The binder covered a mostly hydrophobic stretch of helix on a bacterial carrier domain-containing protein, together with neighbouring loops and part of a second helical segment. The binder was an antibody Fv, and residues are numbered sequentially along each chain, not by an antibody scheme. All structures and outcomes here were computed rather than measured, with each effect resting on how a predicted interface was rated.

Target: MKHEQLVREFFARNAASSLPEGQDGLDVYYLDAGLIDSFGIVTMISDFESALGITFTAEDMQSYEFQTVGGLIGILDRLAASSAA

Starting design: VH: EVQLQQSGTVLARPGASVKMSCEASGYTSTKYIMHWLKKRPGQGLEWIGTIIPFIGFISYNQRFKGKAKLTAVTSTSTAYMELSSLTNEDSAVYYCTRIYPTDNRYSPITYWGQGTTLTVSS VL: DIQMTQTTSSLSASLGDRVTISCRASQDINNRLTWYQQKPDGTVKLLIYYASNLASGVPSRFSGSGSGTDYSLTISNLEQEDVANYFCQQSLGIVLTFGGGTKLEIK

The predicted pose of the binder on its target:
């Protein structure tokens, strides 16, 4: 996962509580777990789009993968690879 | 001062669809967070979903996924909610709310629409 | 989902009284607790955010307190205009849940 550190640093700065280390942190449903609220989502999307030069689609944000930390990293990895063209 | 004006009362039959609106007037920014809520008699408010148009984010309560569809038209400052496959359980008052992000994230501006009453009957 | 419980569904009090309305969350919500007032005509007004911060234009006789799972709204020097339904809301994350409300009446 190419963007795990970027995502973990975002949650370290912005979340109400810290992520577990390792795979347990990747399995967290951060939208439901209370780590960030609607203001945090605004910050998250804006920061990642700016940092990586990507654009999230509505389909990405409504996906099951978008609900977990690991799934979010996977979406970022895919979008960053696509925009490199 | 922002005011949220919701569309009027709807009478519908089971199986139909309805699309209701929430229009903002007064000073408005395109950078807003909007929640849709359901209120049935004798029950507390239930969150349907959230739309944040300027970043393209939509999230639904799992209980309403497939039932509700949220959209927005930024140029008219209007949000919409469509409810499909209506049943008697969808009879309720539906509220829109709008929050404008601020530098102080714990001091949001919260605005409420007046509610749209939906009655589903055969 | 985080359940929000207001065990008192209605209160009756006299003008000038101090009343306290309780709200309990099923887990720690880290002060992401908002209080609303819904008047009999149906209009809803923000009273308190982040557990204890008074919203703009709200009289100082309203105050919020609590932390963790237990929160309270206090209305001092009760006035006739305070007749309303008072409900709490948590916003720890994206999923919002609401208390069932406490209807306040003047006897």
């Amino acid at each position: 996962m190419k963007h795990e550190q970027l995502v973990r640093e975002f949650f370290a700065r912005n979340a109400a509580s810290s992520l577990p280390e390792g795979q347990d942190g990747l399995d967290v449903y951060y939208l439901d777990a209370g780590l960030i609220d609607s203001f945090g989502i605004v910050t998250m999307i804006s920061d990642f789009e700016s940092a990586l030069g990507i654009t999230f689609t509505a389909e990405d944000m409504q996906s099951y993968e978008f609900q977990t930390v690991g799934g979010l990293i996977g979406i970022l990895d895919r979008l960053a690879a696509s925009s490199a063209a | 001062e922002v005011q949220l004006q919701q569309s009027g009362t709807v009478l519908a039959r089971p199986g139909a669809s309805v699309k209701m609106s929430c229009e903002a007037s007064g000073y408005t920014s395109t950078k807003y967070i909007m929640h849709w809520l359901k209120k049935r008699p004798g029950q507390g408010l239930e969150w349907i979903g959230t739309i944040i148009p300027f970043i393209g984010f939509i999230s639904y309560n799992q209980r309403f996924k497939g039932k509700a569809k949220l959209t927005a038209v930024t140029s008219t400052s209007t949000a919409y909610m469509e409810l499909s496959s209506l049943t008697n359980e969808d009879s309720a008052v539906y509220y829109c709310t709008r929050i404008y992000p601020t530098d102080n994230r714990y001091s949001p501006i919260t605005y409420w629409g007046q509610g749209t009453t939906l009655t589903v009957s055969s | 989902d985080i359940q929000m419980t207001q065990t008192t569904s209605s209160l009756s009090a006299s003008l000038g009284d101090r009343v306290t309305i309780s709200c309990r969350a099923s887990q720690d919500i880290n002060n992401r607790l908002t209080w609303y007032q819904q008047k009999p005509d149906g209009t809803v007004k923000l009273l308190i955010y982040y557990a204890s911060n008074l919203a703009s234009g709200v009289p100082s006789r309203f105050s919020g307190s609590g932390s963790g799972t237990d929160y309270s709204l206090t209305i001092s020097n009760l006035e006739q205009e305070d007749v309303a339904n008072y409900f709490c809301q948590q916003s720890l994350g994206i999923v919002l849940t609401f208390g069932g409300g406490t209807k306040l009446e003047i006897k």

At the start, heavy-chain CDR-H3 gathered around target Phe39, while CDR-H2 lay against target Ile41, Val42, Ile45 and Phe66. Heavy-chain Ile33 bridged target Ser38, Phe39 and Val42, and light-chain CDR-L3 reached target Ala16, Asp37, Ser38 and Ile41. Each step edited the working design, the best one so far, and was judged against it.

Step 1 put tyrosine in place of heavy-chain Ile55, which rested on target Val42 and Ile45, and phenylalanine in place of light-chain Leu92, which touched target Ala16. The variant underperformed badly in silico. No reliable binding pose emerged, so crowding by either aromatic ring is only a possible explanation.

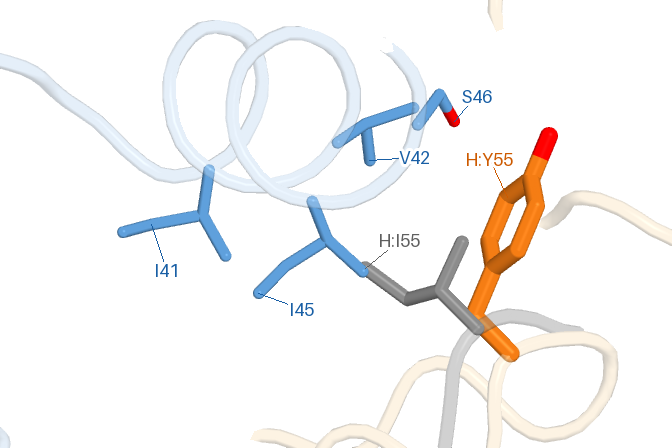
Tyrosine in place of heavy-chain Ile55, overlaid on the earlier pose near target Val42 and Ile45, with the old side chain gray, the new one orange and target residues blue. The close-ups each come from a single predicted structure, whose polar contacts are dashed; the discussion ignores those that don't recur across predictions.

Step 2 tried histidine in place of heavy-chain Phe57, which lay against target Ile41 and Phe66, and glutamate in place of light-chain Leu92, beside target Ala16. This was a far poorer predicted binder, and its placement was uncertain. Both edits made hydrophobic contact residues more polar, and either could have been costly.

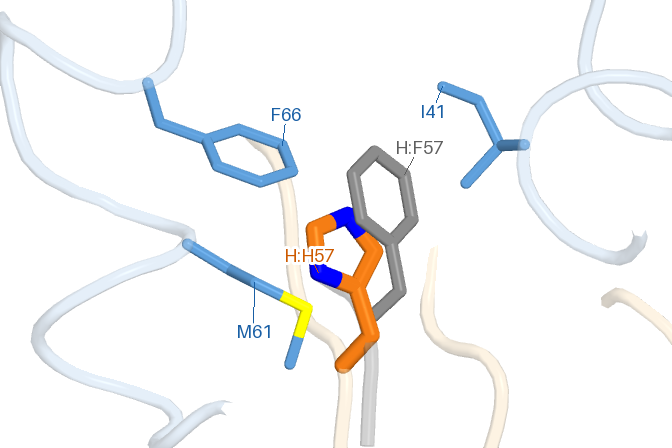
Histidine in place of heavy-chain Phe57, overlaid on the earlier pose near target Ile41, Met61 and Phe66.

Step 3 introduced histidine in place of light-chain Gly93, which grazed target Gly34, Ile36 and Asp37. The edit was predicted to diminish binding sharply, and left no trustworthy pose. CDR-L3 may have had no room for a ring so close to the target loop, or may have needed glycine's backbone freedom.

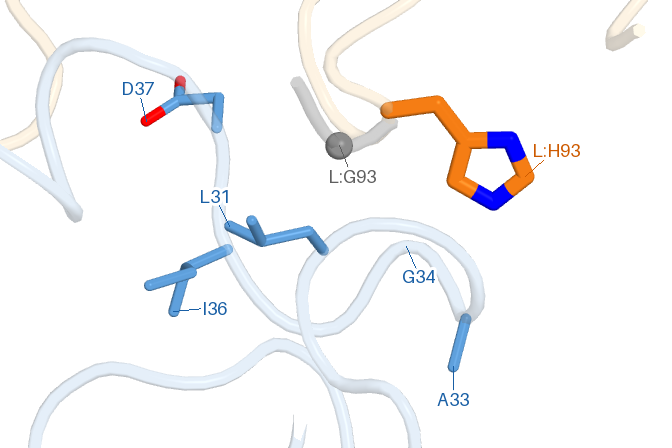
Histidine in place of light-chain Gly93, near target Gly34, Ile36 and Asp37.

In step 4, arginine went in place of light-chain Val95, which had no consistent contact with the target. The variant outperformed the starting design in silico and became the working design. Arg95 formed a salt bridge with target Asp32, suggesting that a long, positive side chain could use an acidic group beyond valine's reach.

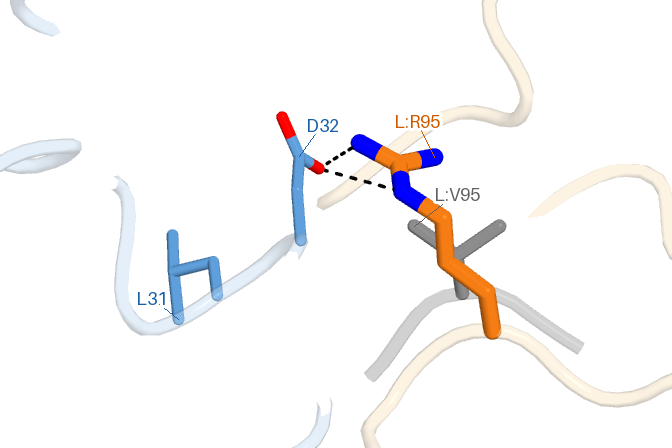
Arginine in place of light-chain Val95, near target Leu31 and Asp32.

Step 5 combined leucine in place of heavy-chain Ile33, then touching target Ser38 and Val42, with proline in place of heavy-chain Tyr100, which brushed target Phe39. The pair was predicted to be very harmful. Leu33 kept only Ser38, Pro100 made no lasting contact, and heavy-chain Ile99 lost Phe39. Light-chain Arg95 gained packing against target Asp32, but the central contacts had thinned, perhaps through leucine's different branching or a proline-distorted CDR-H3.

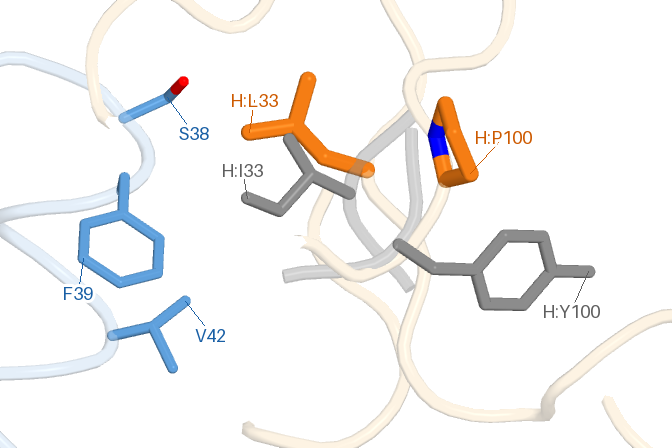
Leucine in place of heavy-chain Ile33 and proline in place of heavy-chain Tyr100, near target Ser38, Phe39 and Val42.

Step 6 placed asparagine in place of heavy-chain Ile99, which contacted target Phe39, and threonine in place of light-chain Ile94, which spanned target Leu31, Asp37, Ser38 and Ile41. The result was a poorer predicted binder. Asn99 left Phe39, Thr94 retained only Asp37, and light-chain Leu92 lost a contact with target Gly34. These more polar side chains probably covered the hydrophobic surface less well.

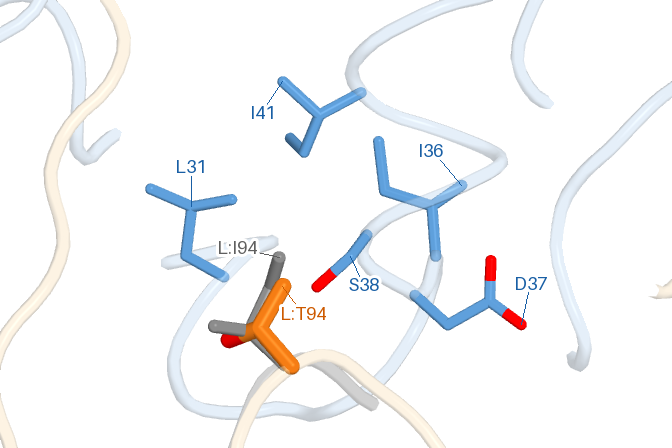
Threonine in place of light-chain Ile94, near target Leu31, Asp37, Ser38 and Ile41.

Step 7 tested tryptophan in place of heavy-chain Pro101, which sat against target Phe39. It was predicted to be harmless but no improvement, and was not kept. Trp101 touched both Phe39 and target Val42, and heavy-chain Ser107 gained Phe39, while light-chain Leu92 lost target Gly34. The gains and losses may have cancelled.

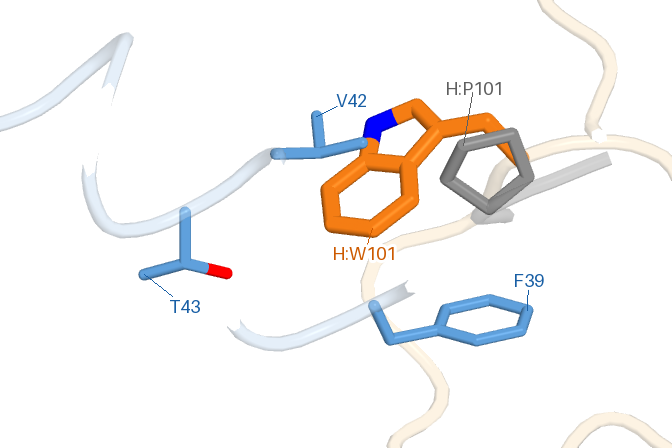
Tryptophan in place of heavy-chain Pro101, near target Phe39, Val42 and Thr43.

Step 8 brought leucine in place of heavy-chain Gly56, which skimmed target Ala58, Met61 and Gln62, and isoleucine in place of heavy-chain Ser107, which had no stable target contact. Together they were predicted to boost binding, and both were carried forward. Leu56 settled against target Thr57 and Ala58, while Ile107 only grazed target Phe39. Added nonpolar contact plausibly helped, although neither edit was tested alone. Light-chain Arg95 stayed in the sequence but lost its salt bridge to target Asp32.

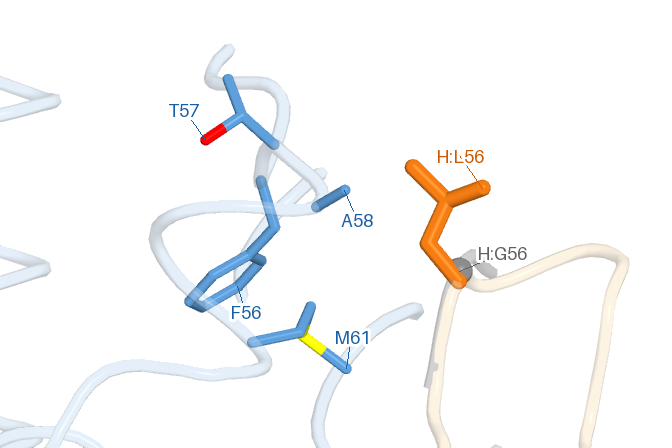
Leucine in place of heavy-chain Gly56, near target Thr57, Ala58 and Met61.

Step 9 paired threonine in place of heavy-chain Ile99, still against target Phe39, with lysine in place of light-chain Asn30, which just reached target Ala16. This better predicted binder became the working design. Thr99 held Phe39, perhaps because threonine branches next to the backbone as isoleucine does, and Lys30 lay against Ala16, possibly through its long carbon chain. Heavy-chain Pro101 lost Phe39 and light-chain Ile94 lost target Ser38, so the contacts explained the gain only partly.

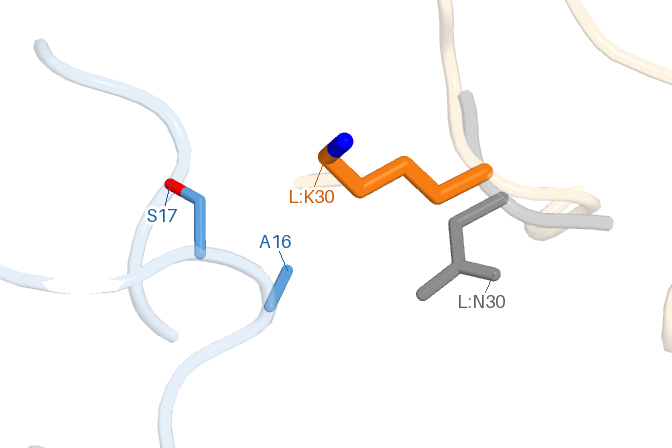
Lysine in place of light-chain Asn30, near target Ala16 and Ser17.

Step 10 used asparagine in place of light-chain Leu92, which touched target Gly34, and histidine in place of light-chain Ile94, which covered target Leu31, Asp37 and Ile41. In silico, the variant underperformed by a wide margin. Both new residues made only glancing contacts, and the pose shifted. Heavy-chain Ile52 and Ile55 left target Val42, while heavy-chain Phe54 and Ile55 picked up target Met61. Hydrophobic packing by CDR-L3 may therefore have helped position the whole Fv.

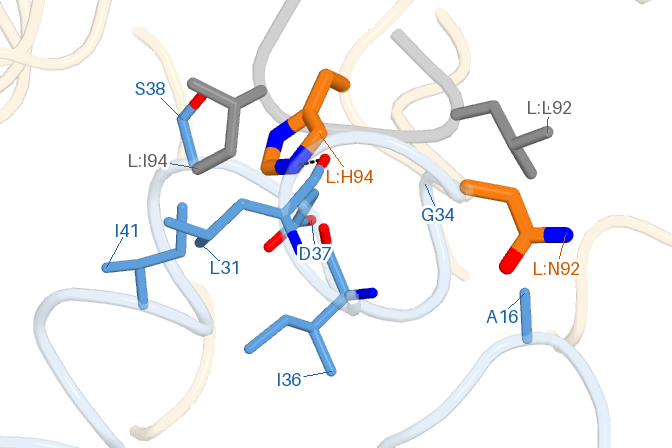
Asparagine in place of light-chain Leu92 and histidine in place of light-chain Ile94, near target Ala16, Leu31, Gly34, Asp37 and Ile41.

Step 11 set valine in place of heavy-chain Tyr100, which made only marginal contact with target Phe39. The edit was predicted to be harmful. Val100 had no regular target contact, heavy-chain Pro101 regained Phe39, and heavy-chain Leu56 lost target Thr57. With so little direct contact at stake, the tyrosine may have mattered mainly by supporting the shape of CDR-H3.

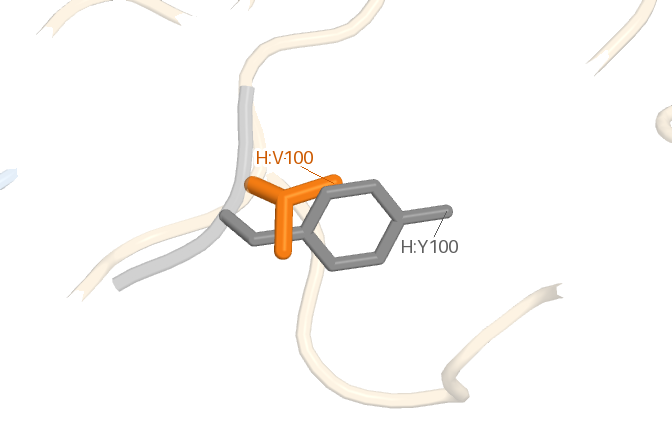
Valine in place of heavy-chain Tyr100, with no target residue near enough to draw.

In step 12, serine stood in place of heavy-chain Pro101, which by then rested on target Val42. A large drop in binding was predicted. Ser101 and heavy-chain Pro108 contacted target Phe39, but heavy-chain Arg105 lost it, and both position 101 and heavy-chain Phe54 left Val42. Serine probably offered neither proline's rigidity nor the nonpolar bulk that may have compensated in tryptophan.

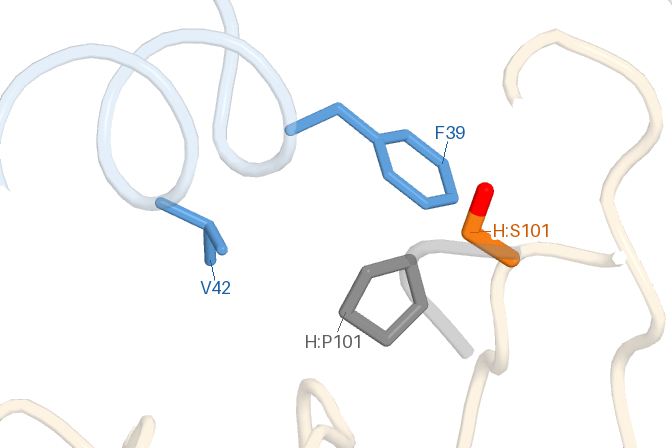
Serine in place of heavy-chain Pro101, near target Phe39 and Val42.

Step 13 put leucine in place of heavy-chain Thr99, which contacted target Phe39, and tryptophan in place of heavy-chain Ile107, which brushed the same ring. The combination underperformed in silico. Trp107 and heavy-chain Pro101 gained packing against Phe39, but Leu99 lost it, and heavy-chain Leu56 left target Thr57. Like asparagine, leucine lacks the early branch of isoleucine and threonine, which may explain the missing contact, though tryptophan's bulk could also have caused the decline.

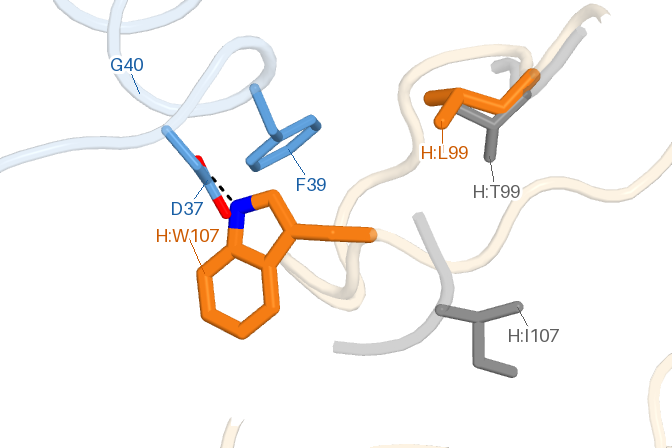
Leucine in place of heavy-chain Thr99 and tryptophan in place of heavy-chain Ile107, near target Asp37, Phe39 and Gly40.

Step 14 tried leucine in place of heavy-chain Pro101, the neighbour of target Val42. This gave a poorer predicted binder. Leu101 reached both Val42 and target Phe39, yet heavy-chain Ile33 lost Val42 and heavy-chain Arg105 lost Phe39. Nonpolar bulk seemed to make up for proline only in part. Tryptophan had broken even, but in an earlier working design.

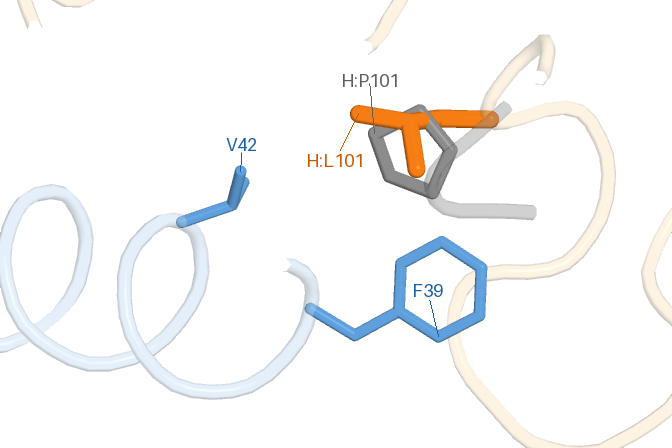
Leucine in place of heavy-chain Pro101, near target Phe39 and Val42.

Step 15 introduced leucine in place of heavy-chain Ile52, which touched target Val42, and tyrosine in place of light-chain Leu92, which touched target Gly34. The edits were predicted to diminish binding greatly. The Fv moved, bringing Leu52 to target Ser38 and Ile41 and Tyr92 to target Ala16. Heavy-chain Ile55 traded target Ile41, Val42 and Ile45 for Phe66. Other new CDR-H2 contacts apparently could not replace that fit on the helix, and either edit might have caused the shift.

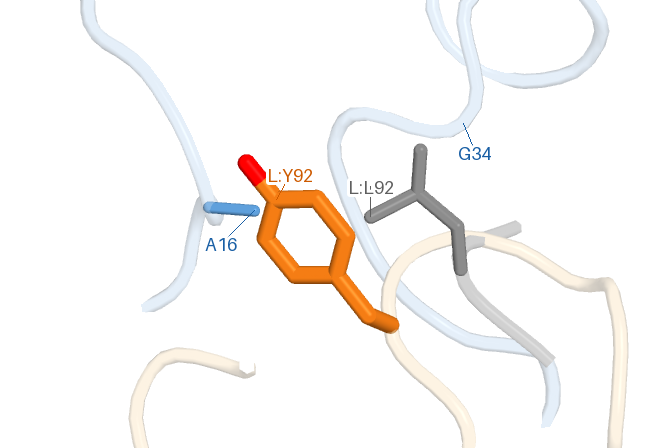
Tyrosine in place of light-chain Leu92, near target Ala16 and Gly34.

Step 16 combined glycine in place of heavy-chain Phe54, which lay on target Val42, with lysine in place of heavy-chain Tyr100, at the fringe of target Phe39. The variant was a much poorer predicted binder. Neither new residue held a target contact. Heavy-chain Ile107 gained Phe39, but heavy-chain Ile33 and Thr99 lost it, and heavy-chain Leu56 lost target Thr57. Removing both aromatic rings probably cost direct packing as well as loop support.

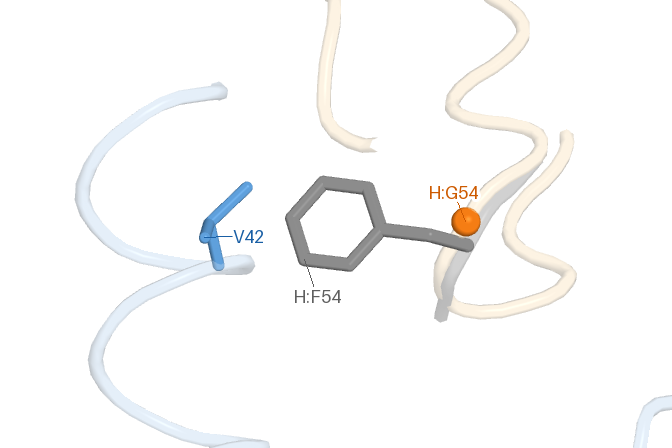
Glycine in place of heavy-chain Phe54, near target Val42.

The best design overall came from step 9. It carried heavy-chain Leu56, Thr99 and Ile107 with light-chain Lys30 and Arg95, and it far outperformed the starting design in silico, with a confidently predicted interface.

Final design: VH: EVQLQQSGTVLARPGASVKMSCEASGYTSTKYIMHWLKKRPGQGLEWIGTIIPFILFISYNQRFKGKAKLTAVTSTSTAYMELSSLTNEDSAVYYCTRTYPTDNRYIPITYWGQGTTLTVSS VL: DIQMTQTTSSLSASLGDRVTISCRASQDIKNRLTWYQQKPDGTVKLLIYYASNLASGVPSRFSGSGSGTDYSLTISNLEQEDVANYFCQQSLGIRLTFGGGTKLEIK

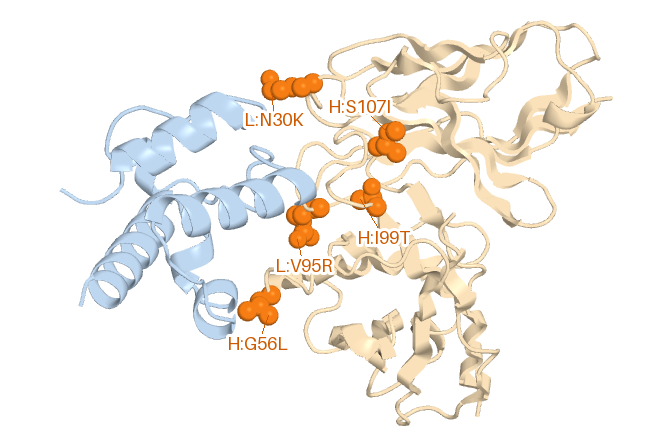
The whole final complex, with the target pale blue, the binder pale orange and side chains that differ from the start as orange spheres.

For this target, the predictions favored closely fitted hydrophobic cover over the central helix. Target Val42 was enclosed by heavy-chain Ile33, Ile52, Phe54, Ile55 and Pro101, with Ile55 also covering target Ile41 and Ile45. Target Phe39 was met by heavy-chain Ile33, Arg105 and a residue branched near the backbone at position 99. The aromatic heavy-chain Phe57 joined target Leu31, Ile41, Met61 and Phe66, while the aliphatic light-chain Leu92 and Ile94 held the loop leading into the helix.

At the rim, the predictions favored longer side chains: heavy-chain Leu56 at target Thr57 and Ala58, and light-chain Lys30 at target Ala16, though each arrived with another edit. Positive charge suited the acidic loop. Heavy-chain Arg105 paired with target Asp37 in the final model, and light-chain Arg95 was predicted to be helpful, although its bridge to target Asp32 did not persist.

The clearest predicted warnings, from single edits, were against histidine at light-chain Gly93, valine at heavy-chain Tyr100, and serine or leucine at heavy-chain Pro101. Paired edits argued less decisively against replacing light-chain Leu92, making light-chain Ile94 or heavy-chain Phe57 more polar, or reshaping the side chains around target Val42, even by exchanging isoleucine for leucine.